# Antibody Fv variants against a Streptomyces DUF5753 domain-containing protein

## The starting interface

The starting design is an antibody Fv modelled against a DUF5753 domain-containing protein from Streptomyces, possibly a single domain of it.

Target: MAVRKGMQEMLVVPGRRDEWLARCAEGLAAAGFKKVETSTLLGQVTGSYTGFTLHGQVTITATPSHQEGHTELSLRSVAGVDNIYALFSSPNERLLKMVKTQLRTLSEGG

Starting design: VH: QITLKESGPTLVKPTQTLTLTCTVSGFSLTSYGVNWIRQPPGKALEWLGVIFSPGNTNYNAAFMSRLTITKDNSKNQVVLTMNNMDPVDTATYYCARLTITREADYMDYWGQGTLVTVSS VL: DIQMTQSPSSLSASVGDRVTITCKASQDVLSFVAWYQQKPGKAPKLLIYDATSRHTGVPDRFSGSGYGTDFTFTISSLQPEDIATYFCQQYRSTTPTFGQGTKLEIK

Computed backbone of the complex, before any changes:
């Protein structure tokens, strides 16, 4: 089994850290991730994704932002190497896009 | 022009091993995966397995004990080997390209198919 | 495995009619559904992927909708060349599965 390097992205979102931990857990579940687990102590939510071509794990760490009333979300993906367009696409990028889409939906809806 | 073509025996006896070759053109096996799918007469398509561009495979659990998919990138060939054939394995066998984008996975180009009959 | 249950199994319609075919997944497949056309004696052809997106070169009369477990494929104005069997496919799980197919005939 080949393991690819992880990829990390950062988002700054309006709202409290603890509210965003709950939203991140909801967002992972809505994006199709399983075994979603939250650590309020570490400020982290982790989920696993297993699909036809894509599998991996995403961890979201929420911390208070420099910007008052905002939370910083650190999204880290470690995707497995099942099927790679090594030149044209990244499984980490795809996993993070799926999660970000759901997080943006939850931010706008609520 | 993207093409896939299945070739191999059209008649196989029970217990024998089937070997089918998918020859591809217009794309590289280092960039795209190839699926094998079959369709028994009058029945639904059944996905058998895939070989991905790096060479790793995934098989349908119902067939994995007797199914092997291999490839030779330089020859543009993907090979299906299926052991212990039975009359219920009579079907048209297809190979199909797997395309993966940032948004989706799909089987966009299929071969014409080859009918394999398993009979004494 | 995720079962895809397609209905109707066959239908007959006139040129110009709106045709609707449905597919129900036994588990949530999000948007990971494709629709294929298979004309008699020919290889399957991809029409729709990601539930709603037309593949390159597919005419506007073909469309798809749905999310989760309930999916619909529509031909807005049936043409004579649309005689075929149509089937859905999920690719959410590690084992893609296909619907049983819908045989479409022209009256």
């Amino acid at each position: 089994m080949a393991v690819r390097k992880g990829m990390q992205e950062m988002l700054v979102v309006p709202g409290r850290r603890d509210e965003w931990l709950a939203r991140c857990a909801e967002g992972l579940a809505a994006a199709g991730f399983k075994k979603v687990e939250t650590s309020t102590l570490l400020g982290q939510v982790t989920g696993s994704y297993t699909g036809f071509t894509l599998h991996g794990q995403v961890t979201i760490t929420a911390t208070p932002s420099h910007q008052e009333g905002h939370t910083e979300l650190s999204l880290r993906s470690v995707a497995g190497v099942d099927n790679i367009y090594a030149l044209f696409s990244s499984p980490n990028e795809r996993l993070l896009k799926m999660v970000k889409t759901q997080l943006r939906t939850l931010s706008e809806g609520g | 022009q993207i093409t896939l073509k299945e070739s191999g025996p059209t008649l196989v006896k029970p217990t024998q091993t089937l070997t089918l070759t998918c020859t591809v053109s217009g794309f590289s096996l280092t960039s795209y995966g190839v699926n094998w799918i079959r369709q028994p007469p009058g029945k639904a398509l059944e996905w058998l397995g895939v070989i991905f561009s790096p060479g790793n495979t995934n098989y349908n659990a119902a067939f994995m004990s007797r199914l092997t998919i291999t490839k030779d990138n330089s020859k543009n060939q993907v090979v299906l080997t299926m052991n212990n054939m039975d009359p219920v394995d009579t079907a048209t066998y297809y190979c199909a390209r797997l395309t993966i984008t940032r948004e989706a996975d799909y089987m966009d180009y299929w071969g014409q198919g080859t009918l394999v009959t398993v009979s004494s | 495995d995720i079962q895809m249950t397609q209905s109707p199994s066959s239908l007959s319609a006139s040129v110009g009619d709106r045709v609707t075919i449905t597919c129900k997944a036994s588990q949530d497949v999000l948007s990971f559904v494709a629709w294929y056309q298979q004309k008699p004696g020919k290889a399957p052809k991809l029409l729709i992927y990601d539930a709603t997106s037309r593949h390159t070169g597919v005419p506007d009369r073909f469309s798809g909708s749905g999310y989760g477990t309930d999916f619909t494929f529509t031909i807005s104005s049936l043409q004579p060349e649309d005689i075929a069997t149509y089937f859905c496919q999920q690719y959410r799980s590690t084992t893609p599965t296909f619907g049983q197919g819908t045989k479409l005939e022209i009256k």

All structures and effects on binding are computed, not measured, and reflect how a structure prediction rates the interface. Numbering runs sequentially along each chain.

Target Phe52, in a loop, sits among heavy Trp47, heavy Leu98, light Tyr91 and light Pro96. CDR-L3 hydrogen-bonds to the target backbone nearby, and CDR-H2 meets a second loop at target Asp82 and Ile84. CDR-H3 lies against target Thr53, Asn83 and Tyr85 and forms salt bridges with a helix carrying target Glu93, Arg94 and Lys97. Each mutant is compared with the parent sequence, the best design at that point.

## CDR-L3 and CDR-H3

Light Pro96Phe is predicted to weaken binding greatly. The compact proline rests against target Phe52, whereas the mutant cannot be placed with confidence. A bulky ring probably crowds the space that the target's own ring needs.

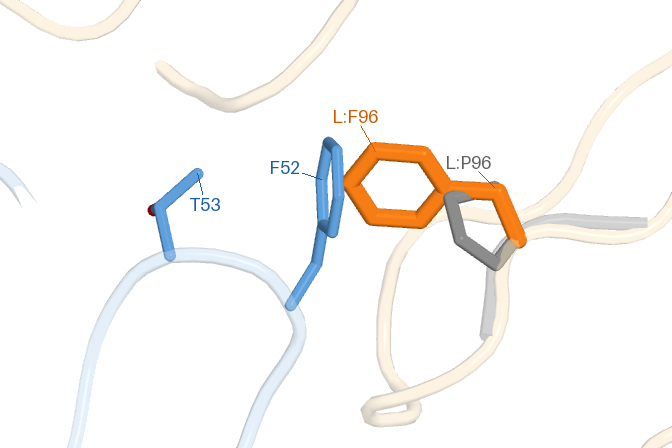
Light Pro96Phe overlaid on the parent pose, with the old side chain gray, the new one orange and target Phe52 and Thr53 blue. These views use one predicted model apiece and draw its polar contacts as dashes; the text follows the consensus of the predictions, so the two can differ.

Heavy Glu103Leu scores below the parent sequence. The glutamate forms a salt bridge with target Lys97, which an uncharged leucine cannot do. That loss is the likely cause, although the mutant's position on the target is uncertain.

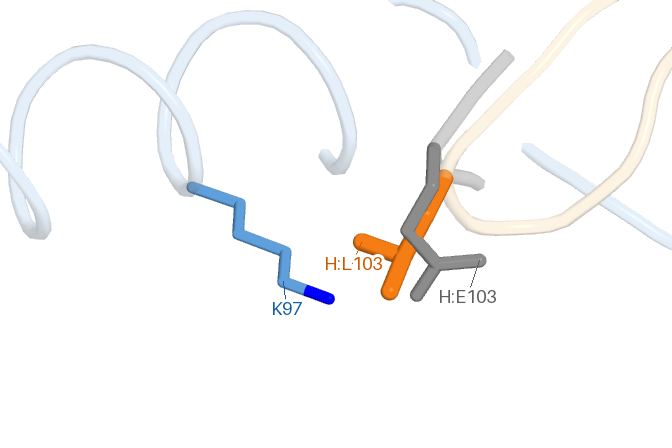
Heavy Glu103Leu overlaid on the parent pose, beside target Lys97.

With light Ser93Lys, predicted affinity is far lower. The serine shares a backbone hydrogen bond with target Phe52, and no reliable arrangement emerges for lysine. Since lysine has the same backbone groups, its length or charge may be what disturbs this close approach.

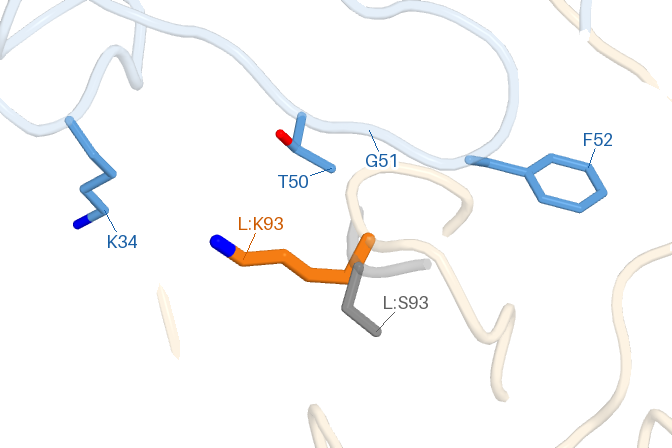
Light Ser93Lys with target Lys34, Thr50, Gly51 and Phe52.

The light Tyr91Leu mutant is expected to be a stronger binder and becomes the parent sequence. Both side chains lie against target Phe52, so the contacts alone do not explain the gain. The smaller, aliphatic leucine may fit around the ring more comfortably.

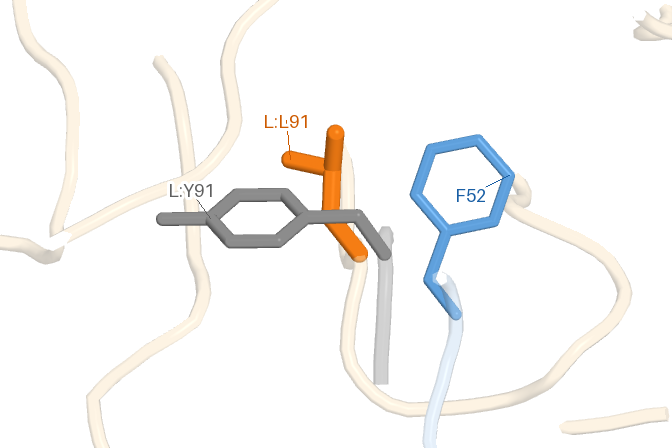
Light Tyr91Leu with target Phe52.

Light Arg92Ser is predicted to diminish binding. Arginine hydrogen-bonds to the backbone of target Gly32 and Thr50 and lies along target Tyr49, while serine keeps only the position's backbone bond to target Phe52. Elsewhere, light Tyr67 loses a hydrogen bond to target Gln102. New contacts from light Leu30, Ser93 and Thr94 to target Met98, Phe52 and Thr50, respectively, apparently do not compensate.

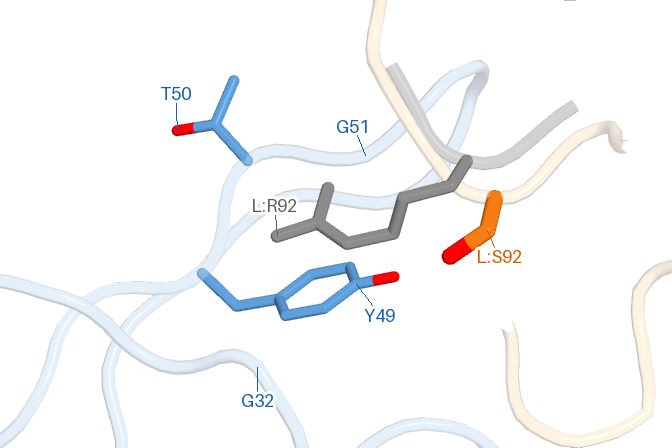
Light Arg92Ser with target Gly32, Tyr49, Thr50 and Gly51.

Light Arg92Gly also scores below the parent sequence. Glycine only grazes target Tyr49 and Gly51 and makes none of the arginine's hydrogen bonds, and the salt bridge from heavy Arg102 to target Glu93 disappears. Both small replacements suggest that this position needs arginine's reach and hydrogen-bond donors.

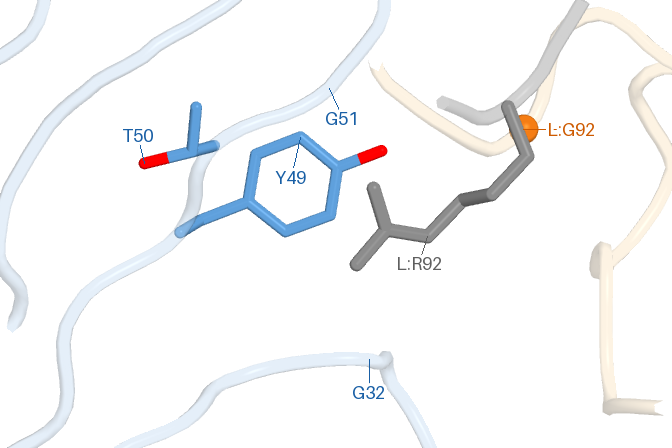
Light Arg92Gly with target Gly32, Tyr49, Thr50 and Gly51.

## Around target Phe52, Thr53 and Asp82

Heavy Leu98Arg is expected to be a much weaker binder. Leucine offers target Phe52 a nonpolar surface, and with arginine the prediction finds no dependable placement. Burying a long, charged side chain beside the ring is probably costly.

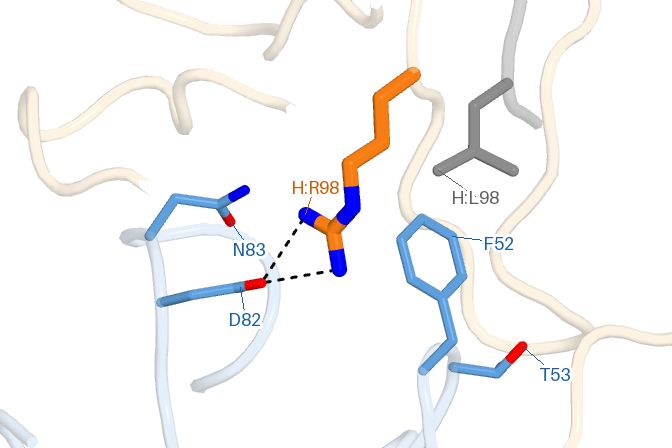
Heavy Leu98Arg with target Phe52, Thr53, Asp82 and Asn83.

For heavy Phe52Thr, in CDR-H2, predicted affinity is lower. Old and new residues both touch target Asp82, so no lost partner accounts for the drop. Threonine may simply cover less of the target loop than the broad ring does.

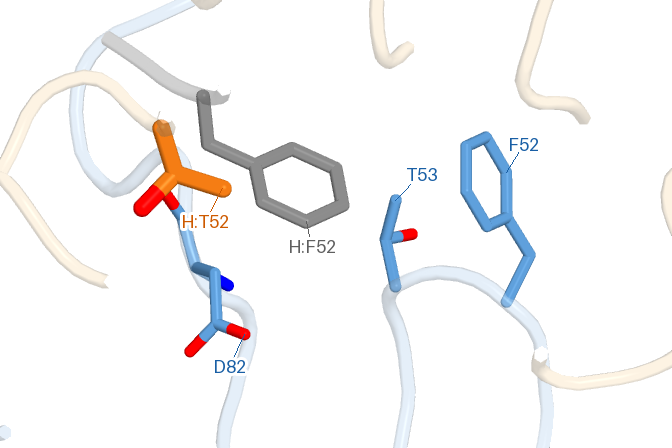
Heavy Phe52Thr with target Phe52, Thr53 and Asp82.

Light Pro96Glu is predicted to weaken binding. Glutamate still meets target Phe52, but heavy Met107, which touches that ring in the parent sequence, no longer does. Together with the phenylalanine replacement, this suggests that the position suits something both compact and nonpolar.

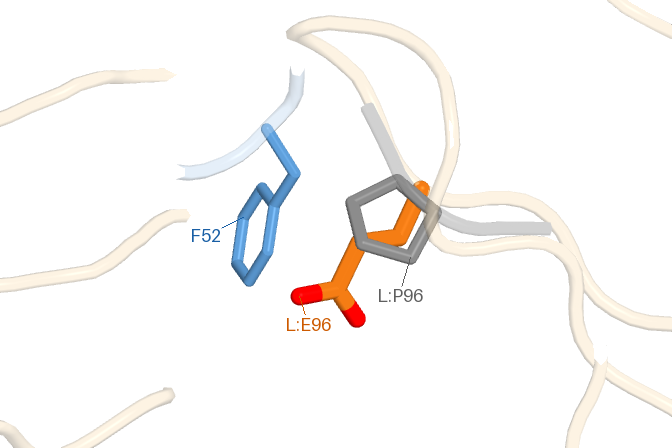
Light Pro96Glu with target Phe52.

Heavy Asp105Leu scores far below the parent sequence. Aspartate sits against target Thr53, hydrogen-bonds to it and forms a salt bridge with target Arg94. The mutant complex is too uncertain to interpret, but leucine can make neither polar interaction, which points to the carboxylate as the important feature.

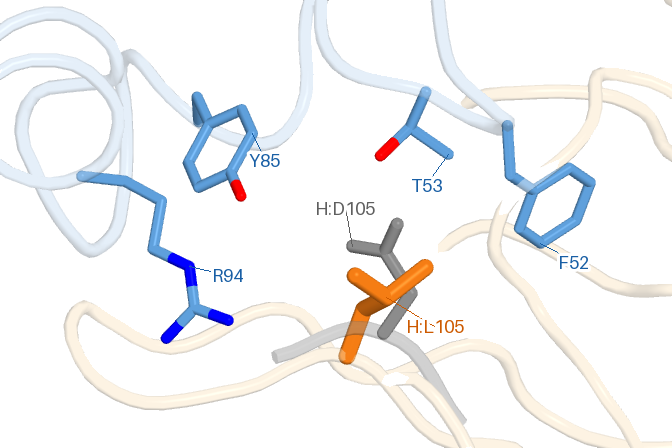
Heavy Asp105Leu with target Phe52, Thr53, Tyr85 and Arg94.

Heavy Leu98Tyr is predicted to diminish binding sharply. Where leucine nestles against target Phe52, tyrosine yields no trustworthy structure. Tyrosine and arginine are both larger and more polar than leucine, so crowding or a buried polar group could explain both results.

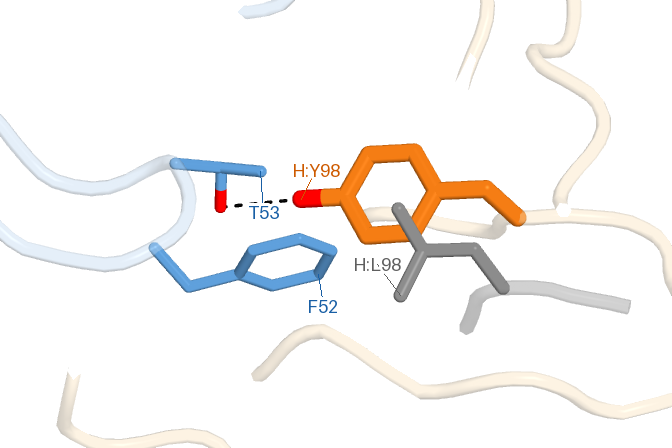
Heavy Leu98Tyr with target Phe52 and Thr53.

## The target's loops and flanking helices

Heavy Thr101Ser leaves predicted affinity about the same, and the parent sequence keeps threonine. A backbone hydrogen bond to target Arg94 gives way to glancing contact with target Phe88, Ser89 and Arg94. Neither that bond nor the threonine's methyl group appears to contribute much.

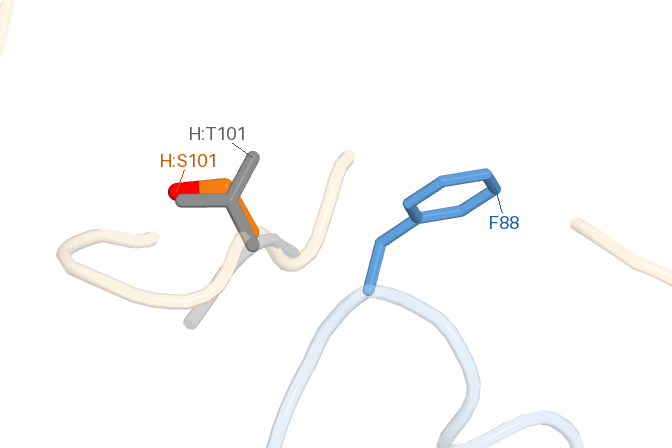
Heavy Thr101Ser with target Phe88.

Light Arg92Trp is expected to be a far weaker binder. Arginine links target Gly32, Tyr49 and Thr50, whereas the tryptophan mutant has no convincing docking. A rigid ring probably cannot reproduce the hydrogen bonds and may obstruct the approach, so size alone seems no substitute for arginine.

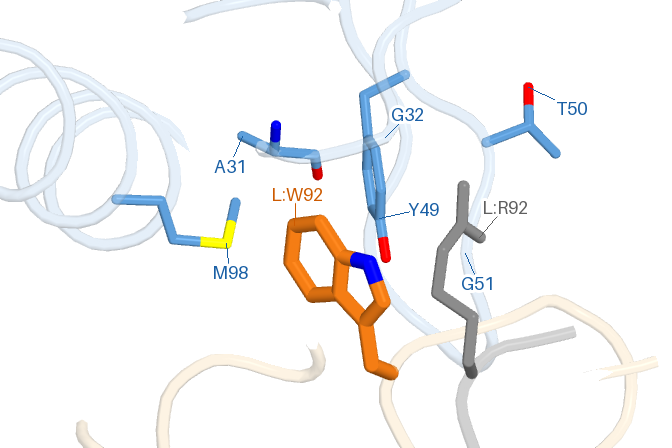
Light Arg92Trp with target Ala31, Gly32, Tyr49, Thr50, Gly51 and Met98.

With heavy Asn35His, in CDR-H1, predicted affinity is much lower. Asparagine only brushes target Phe52. Histidine presses against it, but heavy Leu98 and Met107 both lose contact with the ring, suggesting that the larger residue displaces it from its nonpolar neighbours.

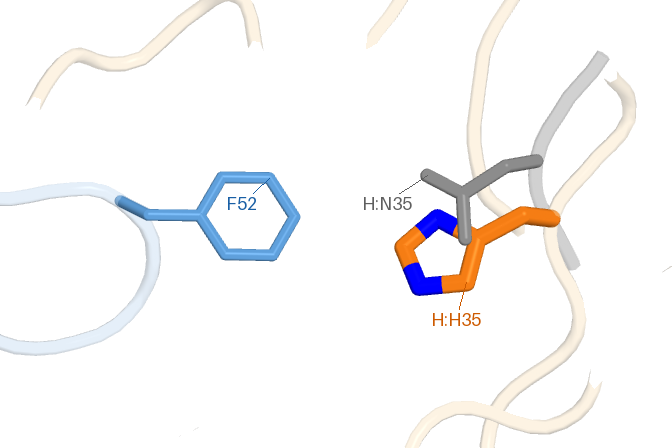
Heavy Asn35His with target Phe52.

Heavy Pro54Val scores about level with the parent sequence and is not carried forward. Proline and valine each rest on target Ile84, so a small nonpolar side chain seems sufficient, with or without proline's rigidity.

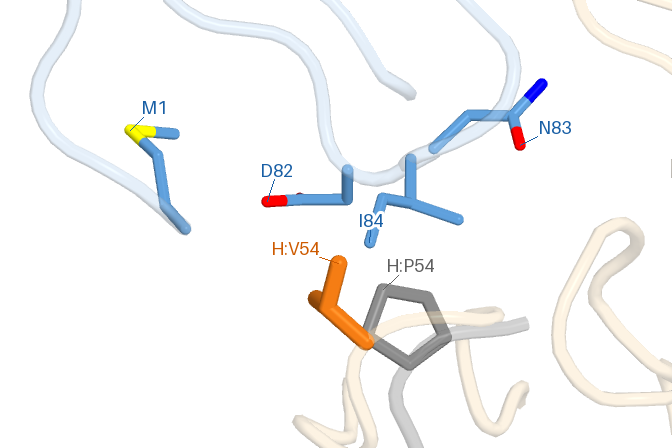
Heavy Pro54Val with target Met1, Asp82, Asn83 and Ile84.

Heavy Arg102Leu is predicted to boost binding and is kept. The salt bridge to target Glu93 goes, as does the hydrogen bond from light Tyr67 to target Gln102, but leucine settles against target Glu93, Arg94 and Lys97. The aliphatic stems of these charged helix residues can form a nonpolar patch, and covering it may be worth more than the ion pair.

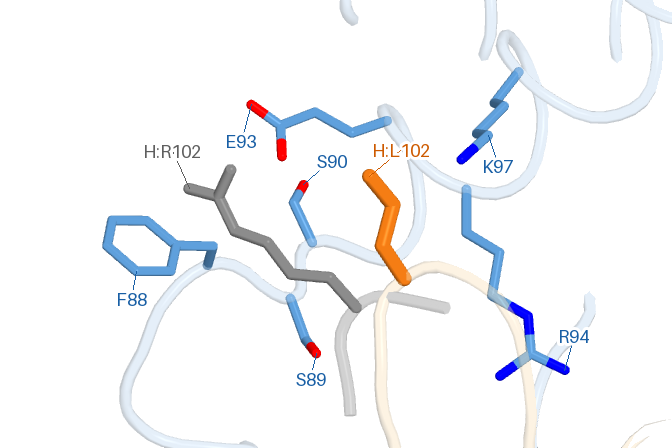
Heavy Arg102Leu with target Phe88, Ser89, Ser90, Glu93, Arg94 and Lys97.

## The whole interface

The best design in the series is light Tyr91Leu/heavy Arg102Leu. It scores far above the starting design, and its interface is predicted with moderate confidence.

Final design: VH: QITLKESGPTLVKPTQTLTLTCTVSGFSLTSYGVNWIRQPPGKALEWLGVIFSPGNTNYNAAFMSRLTITKDNSKNQVVLTMNNMDPVDTATYYCARLTITLEADYMDYWGQGTLVTVSS VL: DIQMTQSPSSLSASVGDRVTITCKASQDVLSFVAWYQQKPGKAPKLLIYDATSRHTGVPDRFSGSGYGTDFTFTISSLQPEDIATYFCQQLRSTTPTFGQGTKLEIK

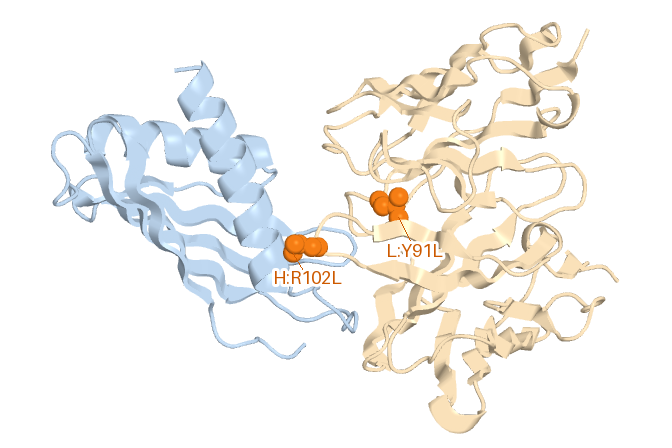
The final complex, with the target pale blue, the binder pale orange and the side chains of light Tyr91Leu/heavy Arg102Leu as orange spheres.

The predictions favor a snug, nonpolar pocket for target Phe52, lined by heavy Trp47, Leu98 and Met107 and light Leu91 and Pro96. Leucine is preferred to tyrosine at light 91. Aromatic or charged replacements at heavy 98 and light 96 are best avoided, as is histidine at heavy 35, despite its closer contact with the ring.

Around the pocket, they favor specific polar partners: arginine at light 92 for the backbone of target Gly32 and Thr50, aspartate at heavy 105 for target Thr53 and Arg94, and glutamate at heavy 103 for target Lys97. Leucine is a poor substitute for either acid, yet it is preferred to arginine at heavy 102, where it can lie along the target helix. Serine is favored over lysine at light 93, and phenylalanine over threonine at heavy 52, while heavy 54 and 101 tolerate the modest replacements tried.